Mutational analysis of a nanobody designed against ZapA

The target is the cell division protein ZapA from Arcicella.

Target sequence: MDKKIPCNIIVGTEAFSLSAANELEEEIVRKSAKLINEKMQHYQQKNGIKSTQRLLALAALDFVMSNLKFDLQHTDLQESVFDKVVELEKMIDHITTEFQ

Starting nanobody (the binder, numbered sequentially along its chain): QVQLVESGGGLAKPGGSLRLSCVATGTAVSINDVGWYRQAPGKDRELVAEIFASGLAIYADSVKGRFTISRDDAKNAVYLQMSDLKSEDTAVYYCNIDDWGGNRYSTLPDSYWGQGTRVTVSS

Co-folded model of the target and the binder:
Amino acid sequence: MDKKIPCNIIVGTEAFSLSAANELEEEIVRKSAKLINEKMQHYQQKNGIKSTQRLLALAALDFVMSNLKFDLQHTDLQESVFDKVVELEKMIDHITTEFQ
Amino acid sequence: QVQLVESGGGLAKPGGSLRLSCVATGTAVSINDVGWYRQAPGKDRELVAEIFASGLAIYADSVKGRFTISRDDAKNAVYLQMSDLKSEDTAVYYCNIDDWGGNRYSTLPDSYWGQGTRVTVSS
Repeated sequence: MDKKIPCNIIVGTEAFSLSAANELEEEIVRKSAKLINEKMQHYQQKNGIKSTQRLLALAALDFVMSNLKFDLQHTDLQESVFDKVVELEKMIDHITTEFQ
Repeated sequence: QVQLVESGGGLAKPGGSLRLSCVATGTAVSINDVGWYRQAPGKDRELVAEIFASGLAIYADSVKGRFTISRDDAKNAVYLQMSDLKSEDTAVYYCNIDDWGGNRYSTLPDSYWGQGTRVTVSS
């Protein structure tokens, strides 16, 4: 059996004792905690928000909104590529019809 | 290039009202965190009001119930309606935009500031 890696992190004021399946998952968990804490620190230092609950809510909202915006941009790109493929297929059909 | 231009400052009496305006170019107020900060002589700059990209607005405790922040996406502008002004509100008021960019994991925004507009409240 593969050995699990102990991973102790702090998010805001909350401590978590987790186990990671491998070094990559350990790194992702640690980086996730770091990103949340840094975003919370930004809001605390700039906006003067002192409530940990509000800091966590703002951080979560921002990361989720950023992720959804990324997903929408990805979907728009897929639709644009699809439209170009359809356009190319029409051009190919036209050319093949002209040579028959 | 982002530019922020504040206006609407001036002299007011205690209990009076002023409306500050900030017009942005080079970025959109609708997709960024935007707000008003103030700095009195000899003091650090402090938050007055912020509208996050989500539409959530927050206020400093000292201005809650007296000031209202709003934005107009069509004019690309941010406003601060100031009512029941007090001498303690005397400061230079700065418009701010925090642009998080396209990086969905960013924890440090590009921060843009206007030159400021002066508000003086005196009897």

All structures and effects on binding described here are computed, not measured.

1. On a first pass, S106A is predicted to help binding. The starting binder has no reliably modelled position on the target, whereas this variant docks with the backbone of Ala106, in CDR3, hydrogen-bonded to target Lys39. Because that bond does not involve the side chain, the benefit may be indirect, perhaps through the shape of the loop. The variant becomes the reference, the best design so far and the basis for further mutations.

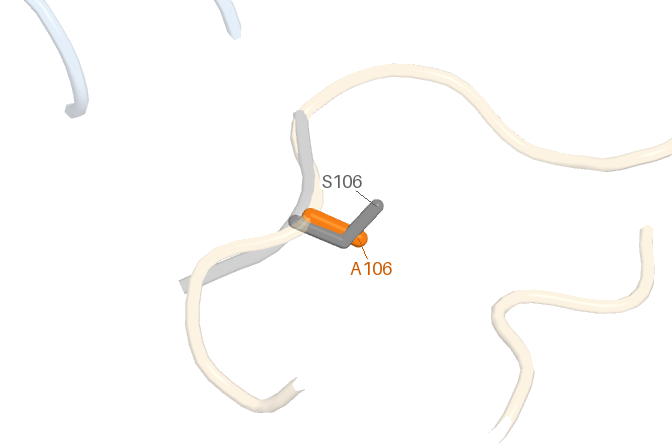
S106A, with the old side chain gray and the new one orange; target residues are blue in close-ups, but none is near enough to be drawn here. The close-ups each come from a single predicted structure, whose polar contacts are dashed; the text counts only contacts that most of the models share.

2. With N96D in place, the binder is expected to match the reference. The hydrogen bond from Asn96, in CDR3, to target Lys46 becomes a salt bridge, and binder Tyr37 gains a hydrogen bond to the backbone of the same lysine. A carboxylate complements lysine but is costlier to remove from water than an amide, which may offset the gain in this setting. The reference is unchanged.

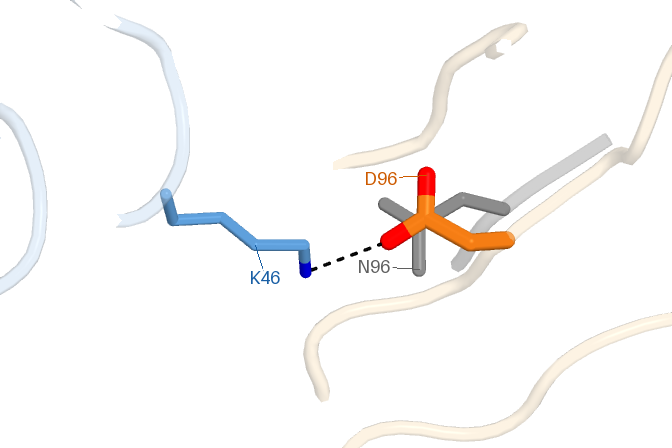
N96D beside target Lys46.

3. As for F52L, the binder ends up with weaker predicted binding. Phe52, in CDR2, packs against target Tyr43, Asn47 and Leu58, and with leucine there the model cannot place the binder with confidence. Leucine is also hydrophobic, so the particular size and flat shape of the phenyl ring probably matter. Phe52 is retained.

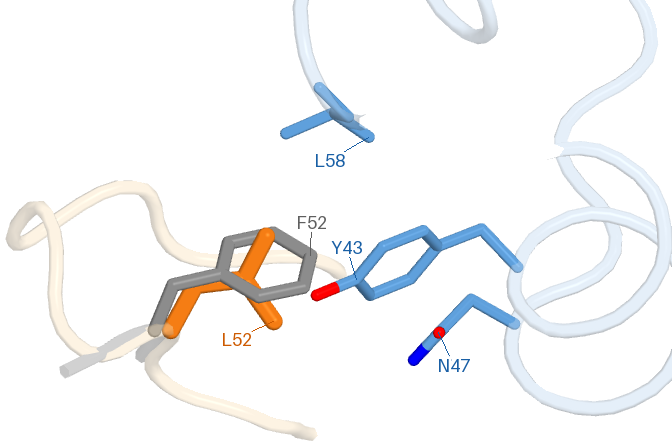
F52L with target Tyr43, Asn47 and Leu58.

4. As a result of A53R + S54T, computed affinity increases greatly. In CDR2, Ala53 only grazes target Met65, whereas the long, positive Arg53 forms a salt bridge with target Asp62, despite lying near the like charge of target Lys39. Thr54 keeps the serine's packing against target Leu61 and Met65 and adds Asp62. Binder Arg104 loses a hydrogen bond to target Asn67. The charge pair and the extra methyl group plausibly outweigh these costs, although their contributions cannot be separated. This variant becomes the reference.

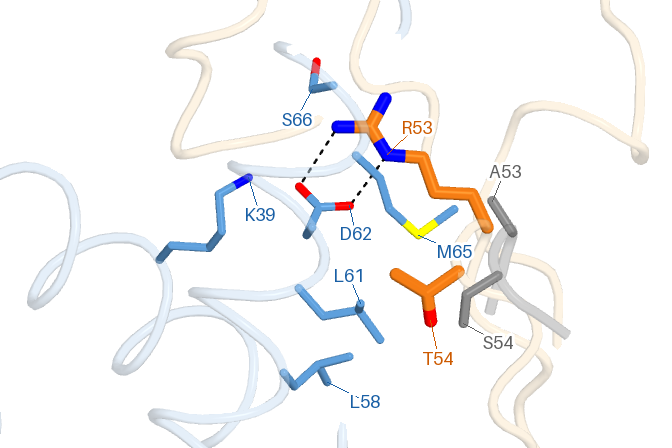
A53R + S54T with target Lys39, Leu58, Leu61, Asp62, Met65 and Ser66.

5. A57I + N96D appears, in the prediction, to help binding. Residue 57, in CDR2, has no stable target contact as either alanine or isoleucine, while Asp96 again replaces a hydrogen bond to target Lys46 with a salt bridge. Binder Thr54 and Leu56 now pack against target Leu58, and binder Ser111 gains a hydrogen bond to Lys46. Since N96D alone is neutral in variant 2, Ile57 may help by positioning CDR2, but the background has also changed and neither mutation can take the credit. Both are carried into the new reference.

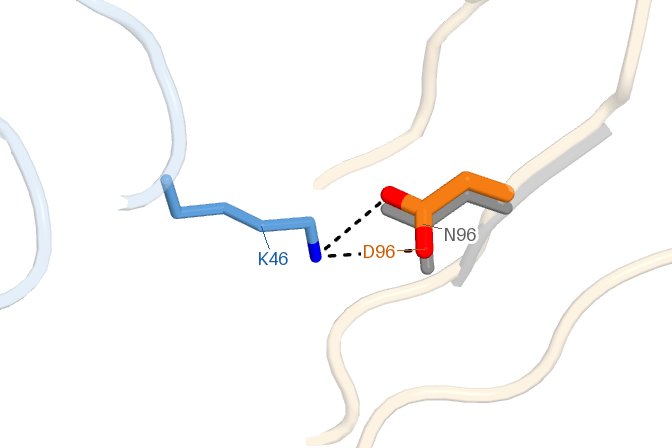
N96D, one of the mutations in this variant, beside target Lys46.

6. With Y105N + T107V in place, the modelled binder falls far short of the reference. In CDR3, Asn105 still contacts target Leu35, though with a smaller, more polar side chain than tyrosine. Val107 keeps the threonine's packing against target Leu35, Glu38 and Lys39 and adds Phe63, but has no hydroxyl to preserve the hydrogen bond to Glu38. The lost bond, poorer cover for Leu35, or both could be responsible. Neither mutation is kept.

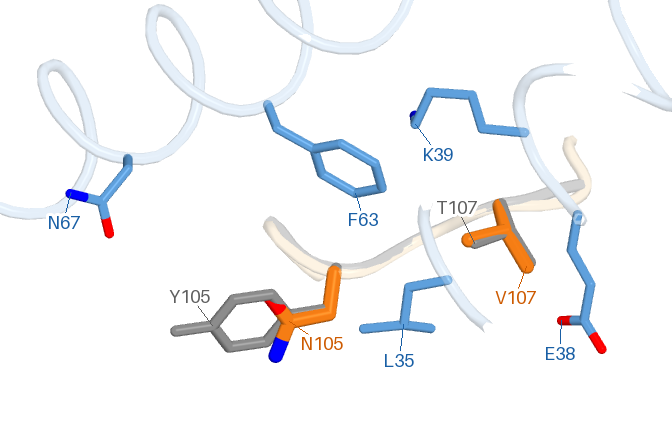
Y105N + T107V with target Leu35, Glu38, Lys39, Phe63 and Asn67.

7. For F52Y, predicted binding ends up much worse. In the reference, Phe52 packs against target Tyr43, Asn47, Ile49 and Leu58. Tyrosine adds a hydrogen bond to Asn47 but loses Ile49, and binder Ser111 no longer bonds to target Lys46. The added hydroxyl seems to disturb a close, largely nonpolar fit by more than its hydrogen bond repays. The reference stands.

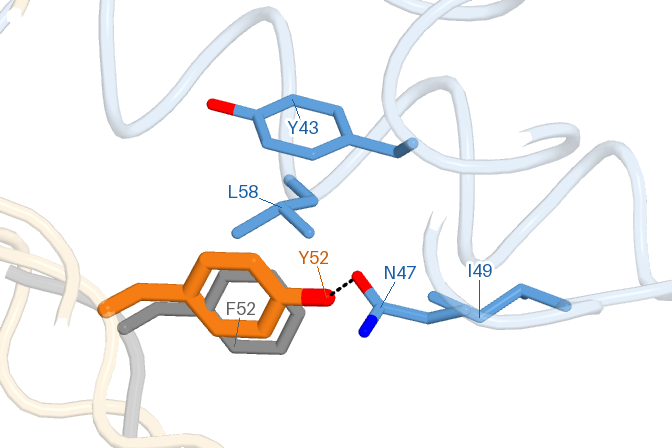
F52Y with target Tyr43, Asn47, Ile49 and Leu58.

8. As a result of D33T + F52L, expected affinity decreases sharply. Asp33, in CDR1, makes only marginal contact with target Tyr43, while Phe52 is well packed, and the variant has no dependable docking arrangement. F52L alone has that effect in variant 3, so it may suffice here, leaving the role of Thr33 unknown. The pair is discarded.

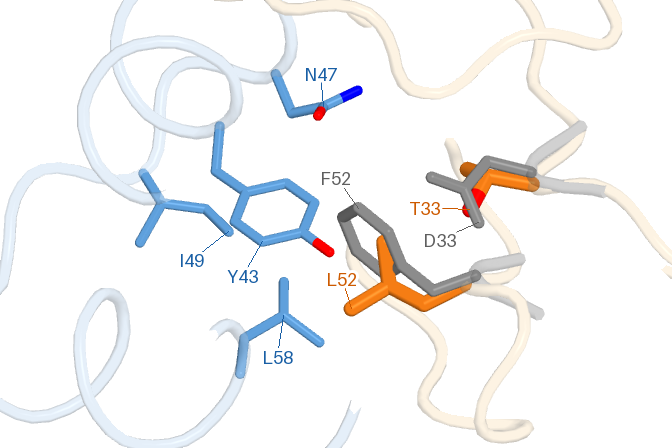
D33T + F52L, with the variant laid onto the reference pose, beside target Tyr43, Asn47, Ile49 and Leu58.

9. F52H is predicted to hurt binding severely. His52 packs against target Tyr43 and Leu58 and hydrogen-bonds to Asn47, but gives up Ile49. Binder Asp33 and Glu50 gain hydrogen bonds to target Tyr43 and Asn47, respectively. However, binder Thr54 loses target Leu58, and binder Ser111 and Trp113 lose their interactions with target Lys46. Together with the leucine and tyrosine variants, this suggests that the site prefers a ring that is both aromatic and nonpolar. Phe52 stays.

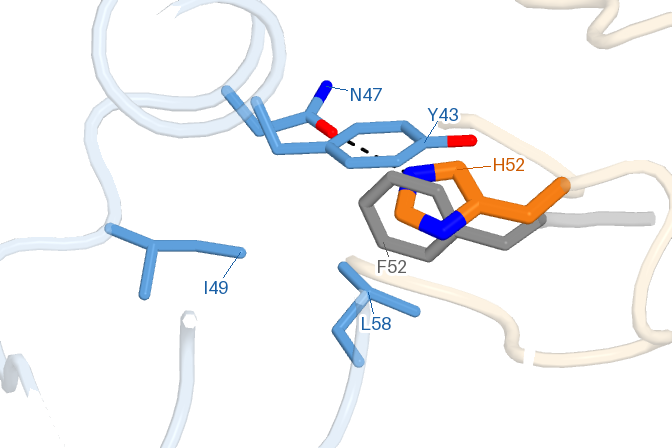
F52H with target Tyr43, Asn47, Ile49 and Leu58.

10. With L56N in place, the binder is computed to underperform the reference by a wide margin. Leu56, in CDR2, packs against target Leu58, whereas Asn56 lies against target Phe70 in a different binding pose. An amide is a poor partner for a leucine side chain, and losing this hydrophobic pairing may undermine the original arrangement. The mutation is not adopted.

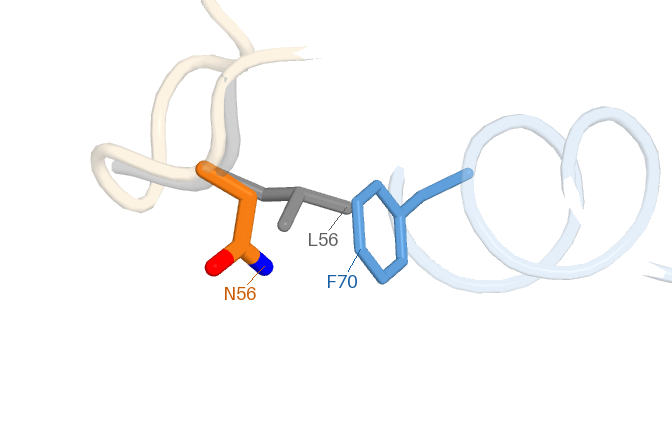
L56N near target Phe70, with the reference binder laid onto the new pose.

11. As for D33E + D98T, the binder ends up far weaker in the prediction, and its placement becomes uncertain. Glu33 lengthens a side chain that only brushes target Tyr43, while Thr98, in CDR3, removes a carboxylate that forms a salt bridge with target Lys46. The missing charge pair is the more obvious explanation, but a contribution from Glu33 cannot be excluded. Both aspartates are retained.

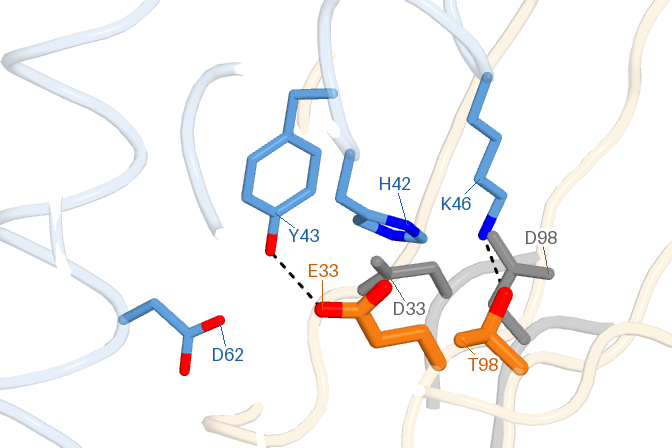
D33E + D98T with target His42, Tyr43, Lys46 and Asp62.

12. As a result of W100D, modelled affinity drops steeply. Trp100, in CDR3, packs against target Lys39, His42 and Tyr43, while the short, charged Asp100 holds no lasting contact despite the nearby lysine. Packing also suffers in CDR2, where Phe52 loses target Ile49 and Leu58, and Thr54 loses Leu58. The broad indole ring probably both covers its own patch and steadies the binder as a whole. The reference is unchanged.

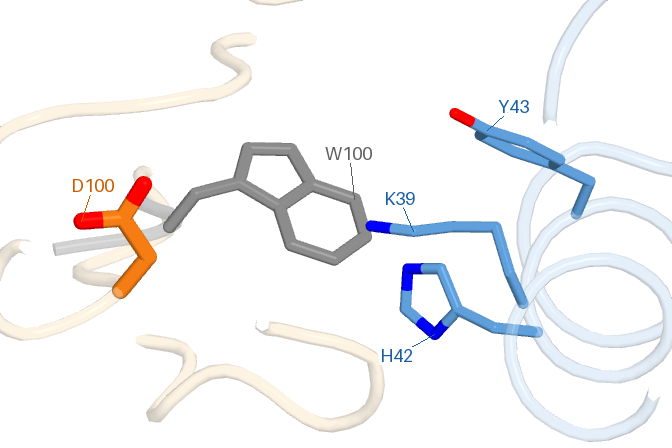
W100D with target Lys39, His42 and Tyr43.

13. D33Q + T54V is expected to hurt binding substantially. Gln33 remains peripheral, skimming target His42 and Tyr43. Whereas Thr54 packs against target Leu58, Leu61, Asp62 and Met65, Val54 retains only Met65. Binder Leu56 also loses target Leu58, although binder Glu50 gains a hydrogen bond to target Asn47. Valine resembles threonine in shape, so the hydroxyl may help seat CDR2, but the change at position 33 confounds this reading. Neither mutation is carried forward.

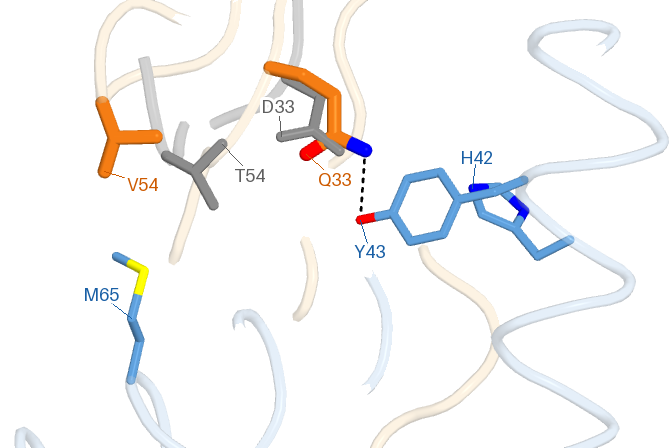
D33Q + T54V with target His42, Tyr43 and Met65, the reference binder being laid onto the new pose.

14. With E50W + W100V in place, predicted binding is far below that of the reference, and no convincing pose emerges. Trp50 puts a bulky ring in CDR2 where glutamate just reaches target Asn47. Val100 is too small to reproduce the tryptophan's coverage of target Lys39, His42 and Tyr43. The result is consistent with a need for a large ring at position 100, though crowding at position 50 could also contribute. The variant is set aside.

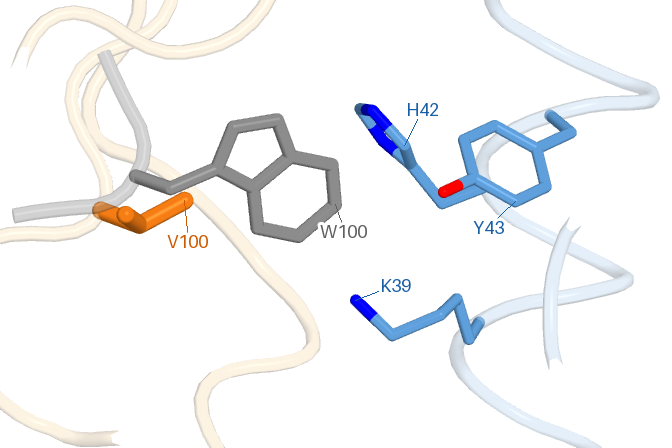
W100V, one of the mutations in this variant, with target Lys39, His42 and Tyr43.

15. For P109V, computed binding ends up much worse. Both proline and valine at this CDR3 position pack against target His42, so the direct contact does not explain the result. Elsewhere, binder Asp98 gains packing against target His42 and Lys46, but binder Trp100 loses target Tyr43, Tyr105 loses target Leu35, and Thr54 loses target Leu58. Proline restricts the backbone and may hold the loop in a shape that supports these contacts. Pro109 is kept.

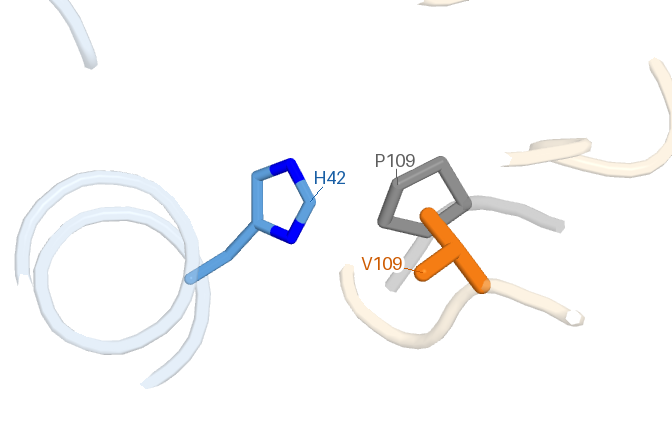
P109V beside target His42.

16. As a result of W100Y + L108A, predicted affinity decreases. Tyr100 makes only glancing contact with target Lys39, His42 and Tyr43, against which tryptophan packs. Ala108, also in CDR3, loses the leucine's faint contact with His42. The decline is milder than in the variants carrying Asp100 or Val100, suggesting that a smaller ring is a partial substitute, although the effect of L108A is not isolated. The reference stands.

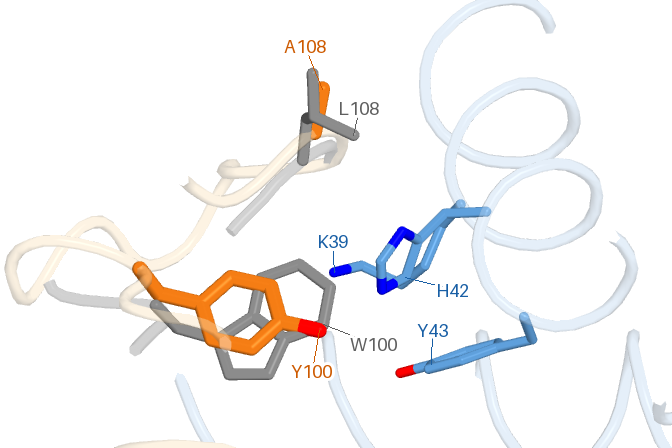
W100Y + L108A with target Lys39, His42 and Tyr43.

The best design overall is variant 5, which carries A53R + S54T + A57I + N96D + S106A. It is predicted to bind far better than the starting nanobody, and its interface is modelled with moderate confidence.

Final sequence: QVQLVESGGGLAKPGGSLRLSCVATGTAVSINDVGWYRQAPGKDRELVAEIFRTGLIIYADSVKGRFTISRDDAKNAVYLQMSDLKSEDTAVYYCDIDDWGGNRYATLPDSYWGQGTRVTVSS

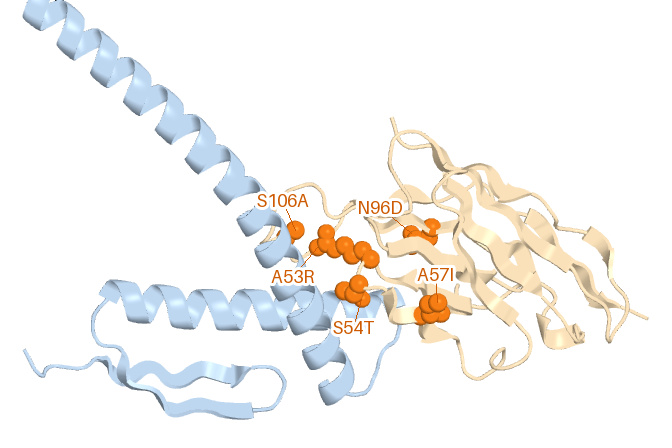
The whole final complex, with the target pale blue, the binder pale orange and the side chains that differ from the start as orange spheres.

On this mostly helical face of ZapA, the predictions favor close packing flanked by complementary charges. Binder position 52 is best served by phenylalanine, set against target Tyr43, Asn47, Ile49 and Leu58, and position 100 by tryptophan, spanning target Lys39, His42 and Tyr43. In CDR2, hydrophobic Leu56 and small, hydroxyl-bearing Thr54 share target Leu58, while positive Arg53 pairs with target Asp62 and hydrogen-bonds to target Ser66. Target Lys46 is a hub for acidic Asp96 and Asp98, polar Ser111, and the framework aromatics Tyr37 and Trp113. In CDR3, the favored design also has alanine at 106, rigid proline at 109, Tyr105 against target Leu35, and a hydroxyl at 107 for target Glu38. Several of these preferences rest on paired mutations and remain tentative.

The predictions argue against aliphatic or more polar replacements for binder Phe52, smaller residues at 100, an amide at 56 and the loss of Pro109, and less directly against removing the charge at 98. They also disfavor giving up packing for extra hydrogen bonds, since the variants that gain a bond to target Asn47 at that price all have much weaker modelled binding.